Side-chain changes in a nanobody against glycine cleavage system H protein

The target was the glycine cleavage system H protein from Methylophilaceae.

Target sequence: MSAGLKYFFSKDHTWAALSDDGLWMVGITDYAQNMLGDVVFVDPPKVGQSVAQFTVCGLIESVKTGSDIYAPLSGVVQAINEEALTSPEKINDHPYNTWIFKLAADASGADALLDQAAYDAQL

Starting nanobody, numbered sequentially rather than by an antibody scheme: QLQLVESGGGLVQAGGSMRLSCAASGTIDSLVVGWHRQAPGKQRELVAKIFGRYINYDDSVKGRFTISRDNTKNTVYLQMNSLKVEDTAVYYCAASKGLSSDPDYWGQGTQVTVSS

Co-folded model of the target and the binder:
Amino acid sequence: MSAGLKYFFSKDHTWAALSDDGLWMVGITDYAQNMLGDVVFVDPPKVGQSVAQFTVCGLIESVKTGSDIYAPLSGVVQAINEEALTSPEKINDHPYNTWIFKLAADASGADALLDQAAYDAQL
Amino acid sequence: QLQLVESGGGLVQAGGSMRLSCAASGTIDSLVVGWHRQAPGKQRELVAKIFGRYINYDDSVKGRFTISRDNTKNTVYLQMNSLKVEDTAVYYCAASKGLSSDPDYWGQGTQVTVSS
């Protein structure tokens, strides 16, 4: 995990971390990328889209299977990580450094998320 | 599509041991495989699950039960030691694909009865 960032987790294996630009970075966990295998395609939410916490907002596909991406926070999508779309294998290699999209979201939404210890305990 | 078949259940005295097997009809390498149990009048509950290096146990069985897998046989095992009467239940093998917490595949179940 990146030094100095605090990571929050959903039960649906997405992570959220507040970037120094004031936006929440969102990606999938190491457990999730290991479960999926080699990621080949990501269909993120669109910039400007509103997403609701714990609801489906995108799709991620591997050579083995596809799975829904669940929003860890409610908010409005502000950015897409083009590198994750063009080089999705980076999600496998560096899942906590390869955010998929950024949200403008209220920090209070993190109160419903898991910290690292609680997330690990339920794996 | 994928079939899971449990075996190894039966009657055992309290304090005894029993090993359950879950044989899969295909590869389980990419699946989370677990054991669930349902006691009479109770909801089905997760007992243990395994995926790669990730192993999780319900608190009621930690230190007594061990889940393991043999990928060459597409089989997952539950070694149950120090059995208690409250471990009496139907034990189900289940497997999940994707990131959902709900299993996609279930076995038919095997009865474990622990007598005092």

All structures and binding effects described here were computed, and none was measured.

The first design made S30G + F51V + N56I + L99F across the binder's three binding loops, CDR1 to CDR3. The starting nanobody had no reliable placement on the target, so the old residues had no assignable contacts. Predicted affinity decreased. The variant could not be placed reliably either, leaving the loss unexplained, and the start remained the current lead.

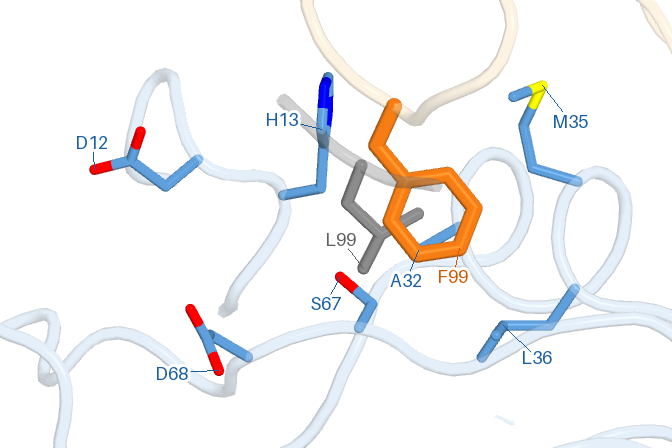
L99F is shown with the old side chain gray, the new one orange and target residues blue, including Ala32, Met35, Leu36 and Ser67. Each close-up shows one of several predicted models, with close polar atoms joined by dashes; the text follows the consensus of the predictions, so the two can differ.

The second design, L31Y, exchanged a CDR1 leucine with no known partner for a larger, aromatic residue. Predicted affinity stayed about the same. No dependable pose emerged, and the change was not kept.

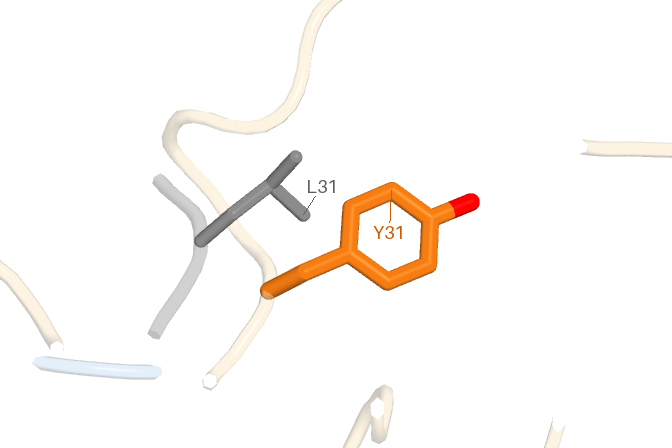
L31Y is shown, with no target residue close enough to draw.

S30Q + F51I + R53W + I55L altered one position in CDR1 and three in CDR2, all without established contacts. This design was inferior by the score. Its placement remained uncertain, so no particular interaction could be blamed.

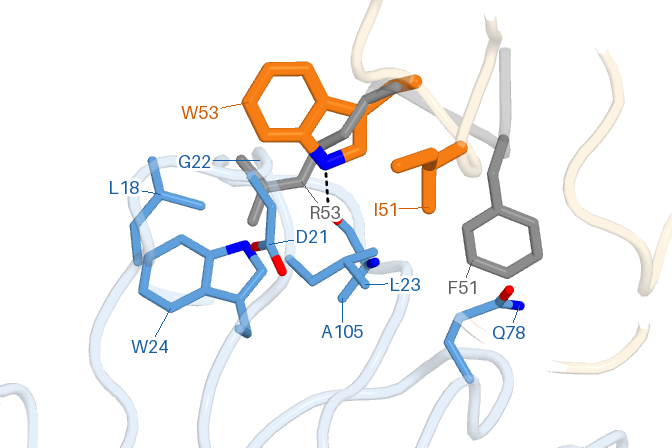
R53W and F51I appear near target Leu23, Trp24 and Gln78, with the old binder laid onto the new pose.

S101P put proline, which restricts the backbone, in place of a CDR3 serine whose contacts were unknown. The modelled interaction was essentially unchanged. Any stiffening of the loop failed to produce a settled pose, and the serine stayed.

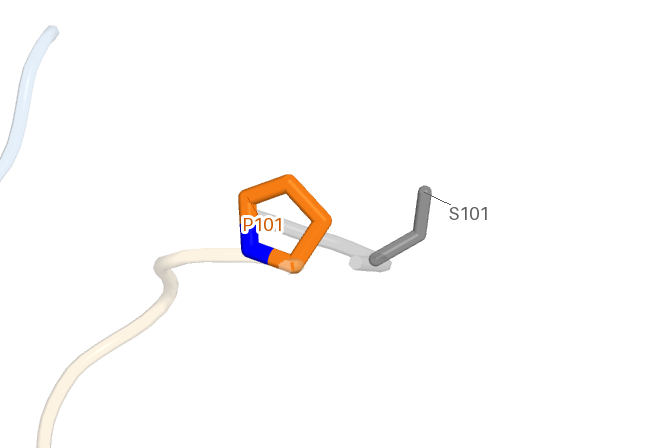
S101P is shown without target residues, none being within drawing range.

Next came S30T + F51Y + Y54N + L99I, again changing residues of undefined contacts in all three loops. The modelled interaction got weaker. There was still no trustworthy pose to suggest why, and the starting sequence remained the current lead.

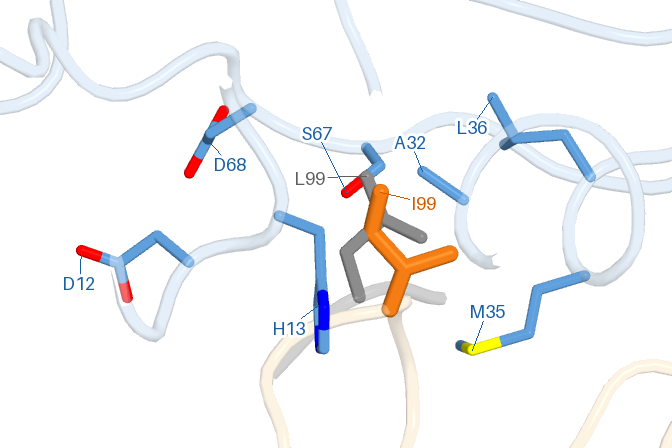
L99I is shown with target residues including His13, Met35, Leu36 and Ser67.

S30D + L31Y + V32L + R53K changed three consecutive CDR1 residues and swapped one positive side chain for another in CDR2. None of the old residues had an identifiable partner. Predicted affinity increased greatly, and this design became the current lead.

The binder now had a credible pose. Its Asp30 lay against target Lys64 and made a backbone hydrogen bond to it, while its Leu32 packed against target Met35. Binder Tyr31 and Lys53 had no persistent contact. Leucine reaches farther than valine and may have better met the nonpolar methionine on the target helix. The four changes arrived together, however, so none could take the credit, and L31Y alone had made little difference.

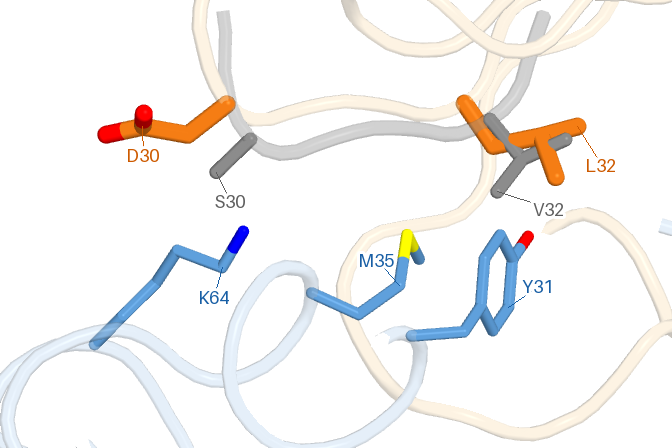
V32L and S30D are shown with target Tyr31, Met35 and Lys64.

From this lead, D30N + Y31L + L32I + S101D altered binder Asp30 and Leu32, the partners of target Lys64 and Met35, along with two residues lacking steady contacts. The design was far inferior by the score and lost its defined pose. Isoleucine branches closer to the backbone than leucine and may have fitted Met35 poorly, although the other changes could equally have been responsible.

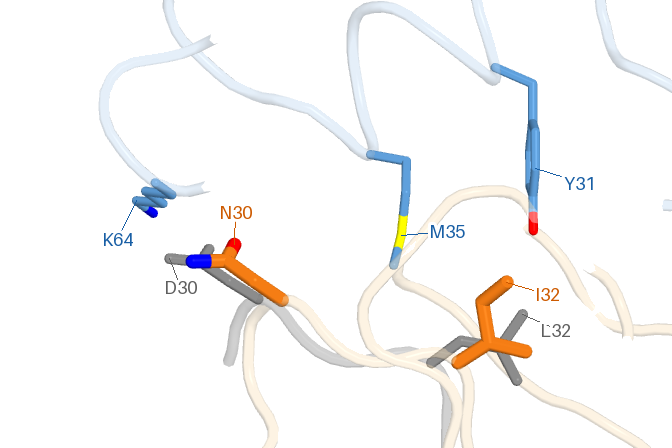
L32I and D30N appear alongside target Tyr31, Met35 and Lys64.

The next design was D30E + F51N + G98H + L99Y. In the current lead, binder Asp30 met target Lys64, and Phe51 in CDR2 rested on target Asn34 and Met35. In CDR3, Gly98 grazed target Met35, Thr65 and Ser67, while Leu99 nestled among target Ala32, Met35, Leu36 and Ser67, with a backbone hydrogen bond to that serine. Predicted affinity decreased sharply, and no reliable pose remained. Plausibly, asparagine removed useful nonpolar surface while histidine and tyrosine crowded the CDR3 contact, but these effects were not separated.

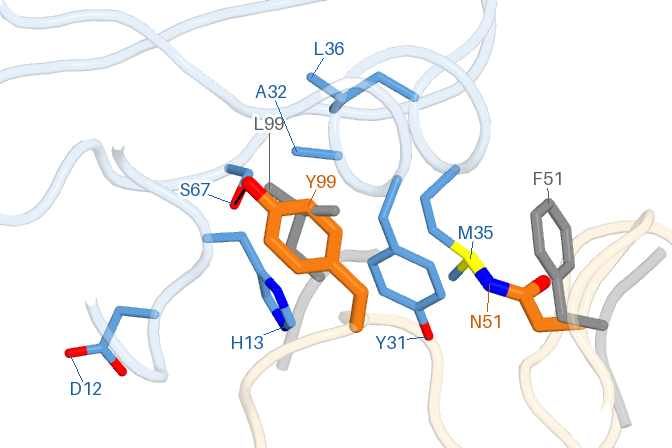
L99Y and F51N are shown with target residues including Tyr31, Ala32, Met35, Leu36 and Ser67.

N56F changed a single CDR2 residue. Binder Asn56 had hydrogen-bonded to the backbone of target Ala121 and Leu123, at the end of the chain, and also leaned on Leu123. The modelled interaction got much weaker, and the binder's placement became uncertain. Asparagine's amide can donate and accept hydrogen bonds, whereas a phenyl ring offers no equivalent. Losing those bonds, perhaps together with the added bulk, was the likely cause.

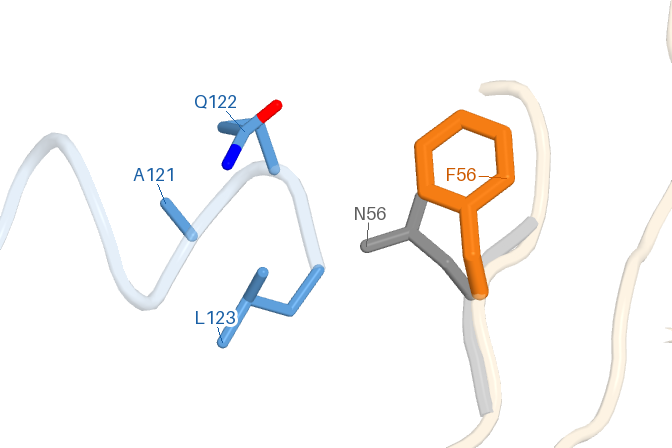
N56F appears beside target Ala121, Gln122 and Leu123, with the variant laid onto the earlier design's pose.

G98L added a side chain where the binder's glycine had only brushed target Met35, Thr65 and Ser67. This change was expected to reduce affinity greatly, and it left no dependable pose. Light contact need not mean spare room. Glycine may have let CDR3 approach closely, or allowed a backbone bend that positioned the neighbouring Leu99.

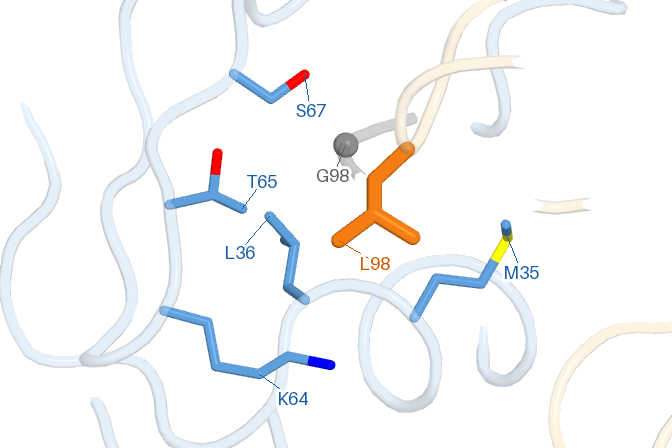
G98L is shown with target Met35, Leu36, Lys64, Thr65 and Ser67.

D30S restored the original serine in CDR1, where aspartate had touched target Lys64 and formed a backbone hydrogen bond with it. Predicted affinity held roughly level, and the current lead kept Asp30. Serine preserved the hydrogen bond but lost the packing, while binder Leu99 gained contact with target His13. The negative charge therefore seemed dispensable here, suggesting that the earlier four-change gain owed more to its other members.

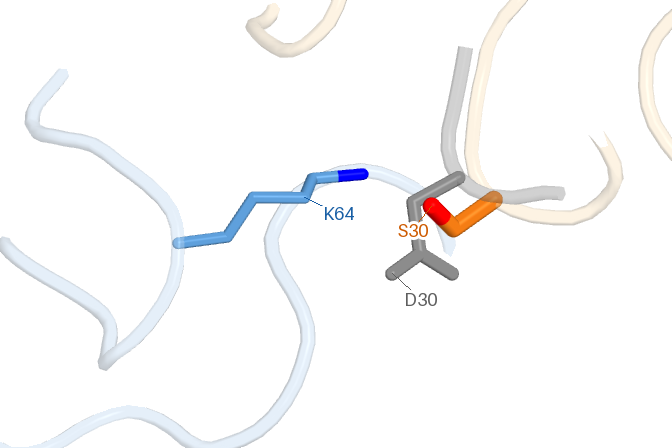
D30S is shown next to target Lys64.

L32M + Y54V + N56W + L99I involved all three loops. Binder Leu32 had touched target Met35, and binder Tyr54 had lain against target Tyr31 and Leu123. Asn56 had bonded to the target's terminal backbone, and Leu99 had occupied the patch around target Met35 and Leu36. By the score, this design was far inferior, and it could not be placed with confidence. Tryptophan removed the same amide as N56F, which might have sufficed, so the result said little about the other three changes individually.

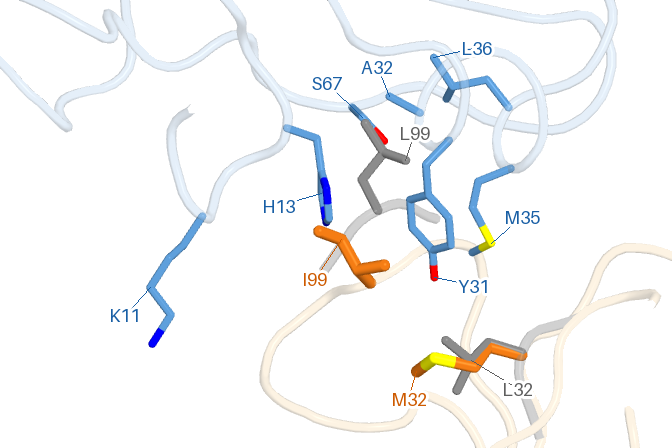
L99I and L32M appear near target Tyr31, Ala32, Met35, Leu36 and Ser67, with the variant laid onto the earlier design's pose.

In D29S + D30S + F51V + S96G, every side chain became smaller. Binder Asp29 had lacked a steady partner, Asp30 had met target Lys64, Phe51 had covered target Asn34 and Met35, and Ser96 had skimmed that methionine. Predicted affinity decreased steeply, and the pose became unreliable. Since D30S alone had been tolerated, suspicion fell on the rest. Valine may have been too short to replace the ring, or glycine may have loosened CDR3.

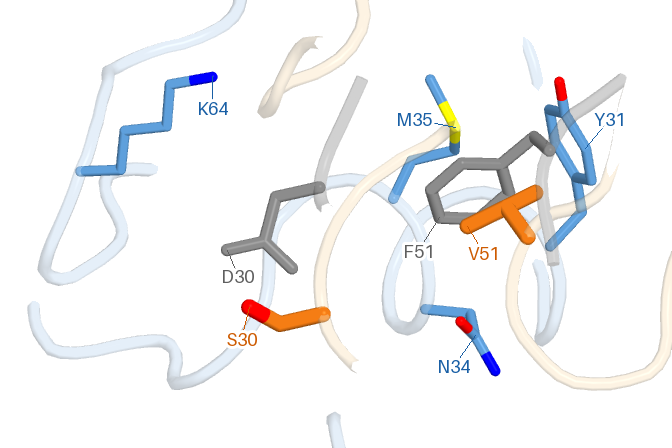
F51V and D30S are shown with target Tyr31, Asn34, Met35 and Lys64.

L32S + F51Y + Y54W + S96N changed binder Leu32, Phe51 and Ser96, which all met target Met35 to some degree, and Tyr54, the partner of target Tyr31 and Leu123. The combination was expected to reduce affinity substantially, and it gave no convincing pose. A small polar serine may have stripped packing from Met35, and the enlarged aromatic residues may not have fitted, but no single cause was isolated.

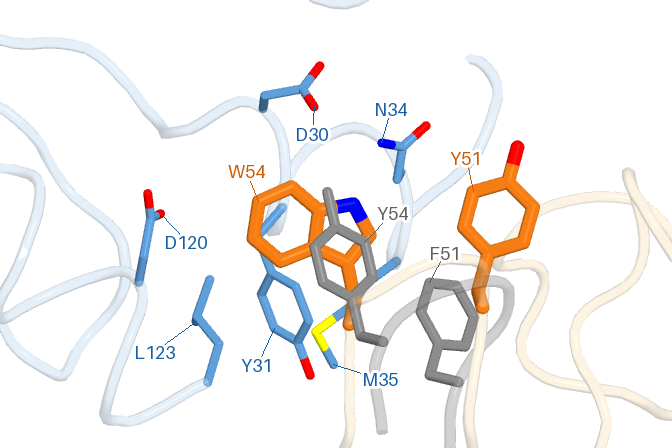
Y54W and F51Y appear with target residues including Tyr31, Asn34, Met35 and Leu123.

K97L replaced a CDR3 lysine that had rested against target Lys64. The modelled interaction got stronger, and this design became the current lead. Binder Leu97 contacted target Lys64 and Thr65, while binder Asp30 traded its backbone hydrogen bond with Lys64 for a salt bridge. Leucine probably preserved nonpolar packing while removing a positive charge beside another positive charge, which may also have helped the target lysine pair with the aspartate.

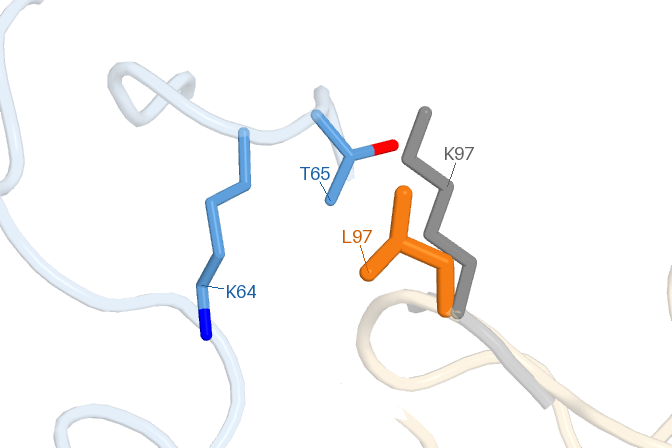
K97L is shown beside target Lys64 and Thr65.

With Leu97 carried forward, S100K introduced a positive charge at a CDR3 serine that had no lasting target contact. The design was about equal by the score and was not adopted. The lysine found no steady partner either, consistent with a position facing solvent.

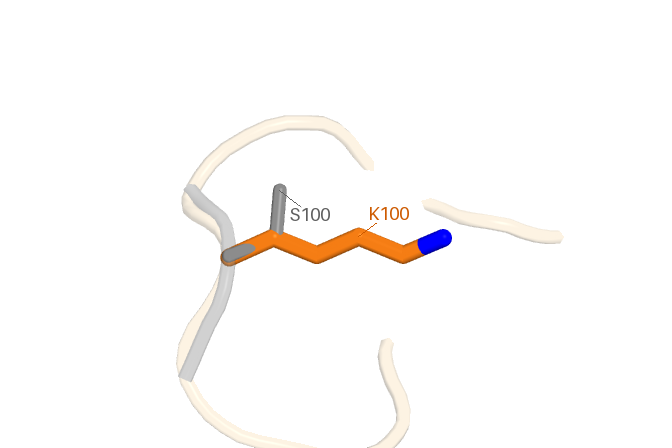
S100K is shown, with no target residue near enough to include.

S96T added a methyl group to binder Ser96, which in the current lead no longer made steady contact with the target. The change was expected to enhance affinity, and the design became the current lead. Thr96 had no persistent contact either, so contacts did not explain the gain. Its branched side chain might have steadied the shape of CDR3.

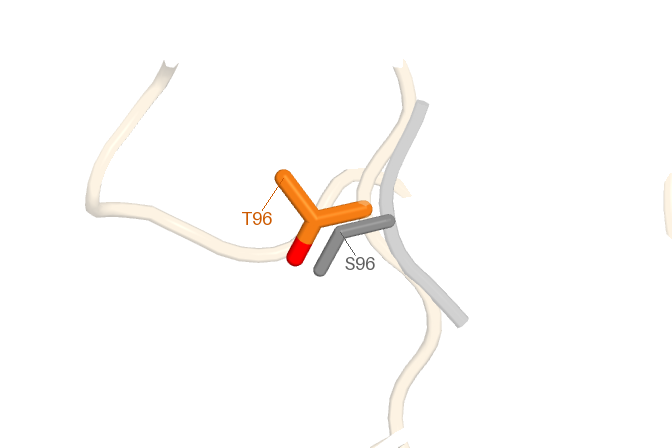
S96T is shown, with no target residue close enough to appear.

N56Y placed a tyrosine where binder Asn56 had hydrogen-bonded to the backbone of target Ala121 and Leu123 and touched Gln122 and Leu123. Predicted affinity decreased, so asparagine was retained. Tyr56 kept only the packing against target Gln122. As with phenylalanine, the likely problem was that a large ring, even one bearing a hydroxyl, could not reproduce the hydrogen bonds of a short amide.

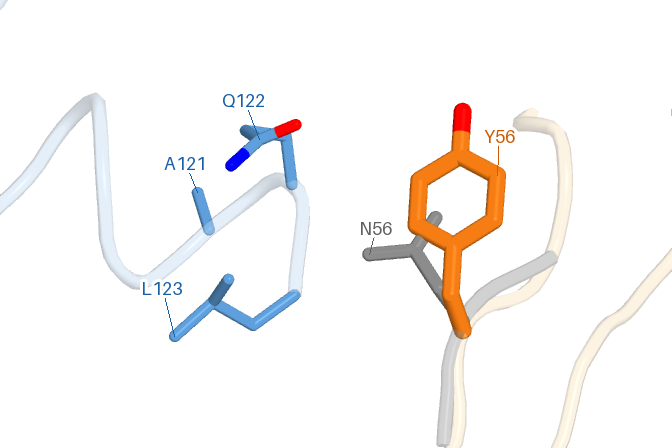
N56Y is shown with target Ala121, Gln122 and Leu123.

The best design overall carried S30D + L31Y + V32L + R53K + S96T + K97L. It was far superior to the start by the score, and its interface was predicted with moderate confidence.

Final sequence: QLQLVESGGGLVQAGGSMRLSCAASGTIDDYLVGWHRQAPGKQRELVAKIFGKYINYDDSVKGRFTISRDNTKNTVYLQMNSLKVEDTAVYYCAATLGLSSDPDYWGQGTQVTVSS

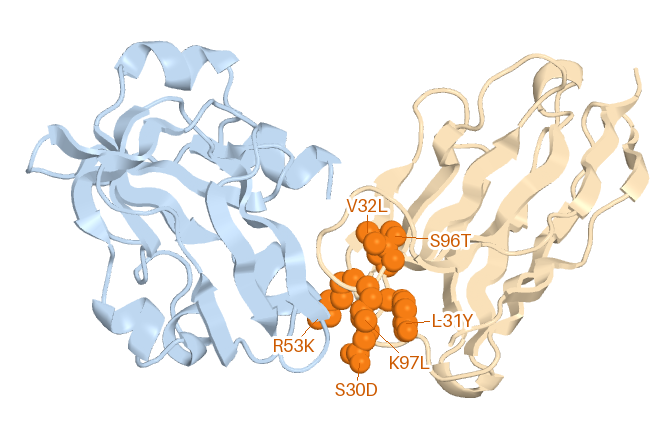
The whole final complex is shown with the target pale blue, the binder pale orange and side chains that differ from the start as orange spheres.

The predictions favored a binder that covered the target's helical surface around Met35 with well-fitted nonpolar side chains. Binder Leu32, Phe51 and Leu99 converged on that methionine. Phe51 also reached target Tyr31 and Asn34, Leu99 met target Ala32, Leu36 and Ser67, and binder Tyr54 spanned target Tyr31 and Leu123. This supported leucines at binder positions 32 and 99 and aromatic rings at 51 and 54, although none of these positions was changed alone.

At the target's chain end, the predictions favored hydrogen bonds to the backbone, from binder Asn56 to Ala121 and Leu123 and from binder Lys49, which was never varied, to Gln122. Near target Lys64 and Thr65, they favored an uncharged leucine at binder position 97, which in the final model touched only Thr65, and glycine at 98. Threonine was preferred to serine at 96 despite lacking direct contact. Binder Asp30 supplied a salt bridge to Lys64, though serine had served about as well before that bridge formed. The changes to avoid, by these predictions, were aromatic rings at binder position 56, bulk at 98, a return to lysine at 97, and replacing several of the packing residues at once.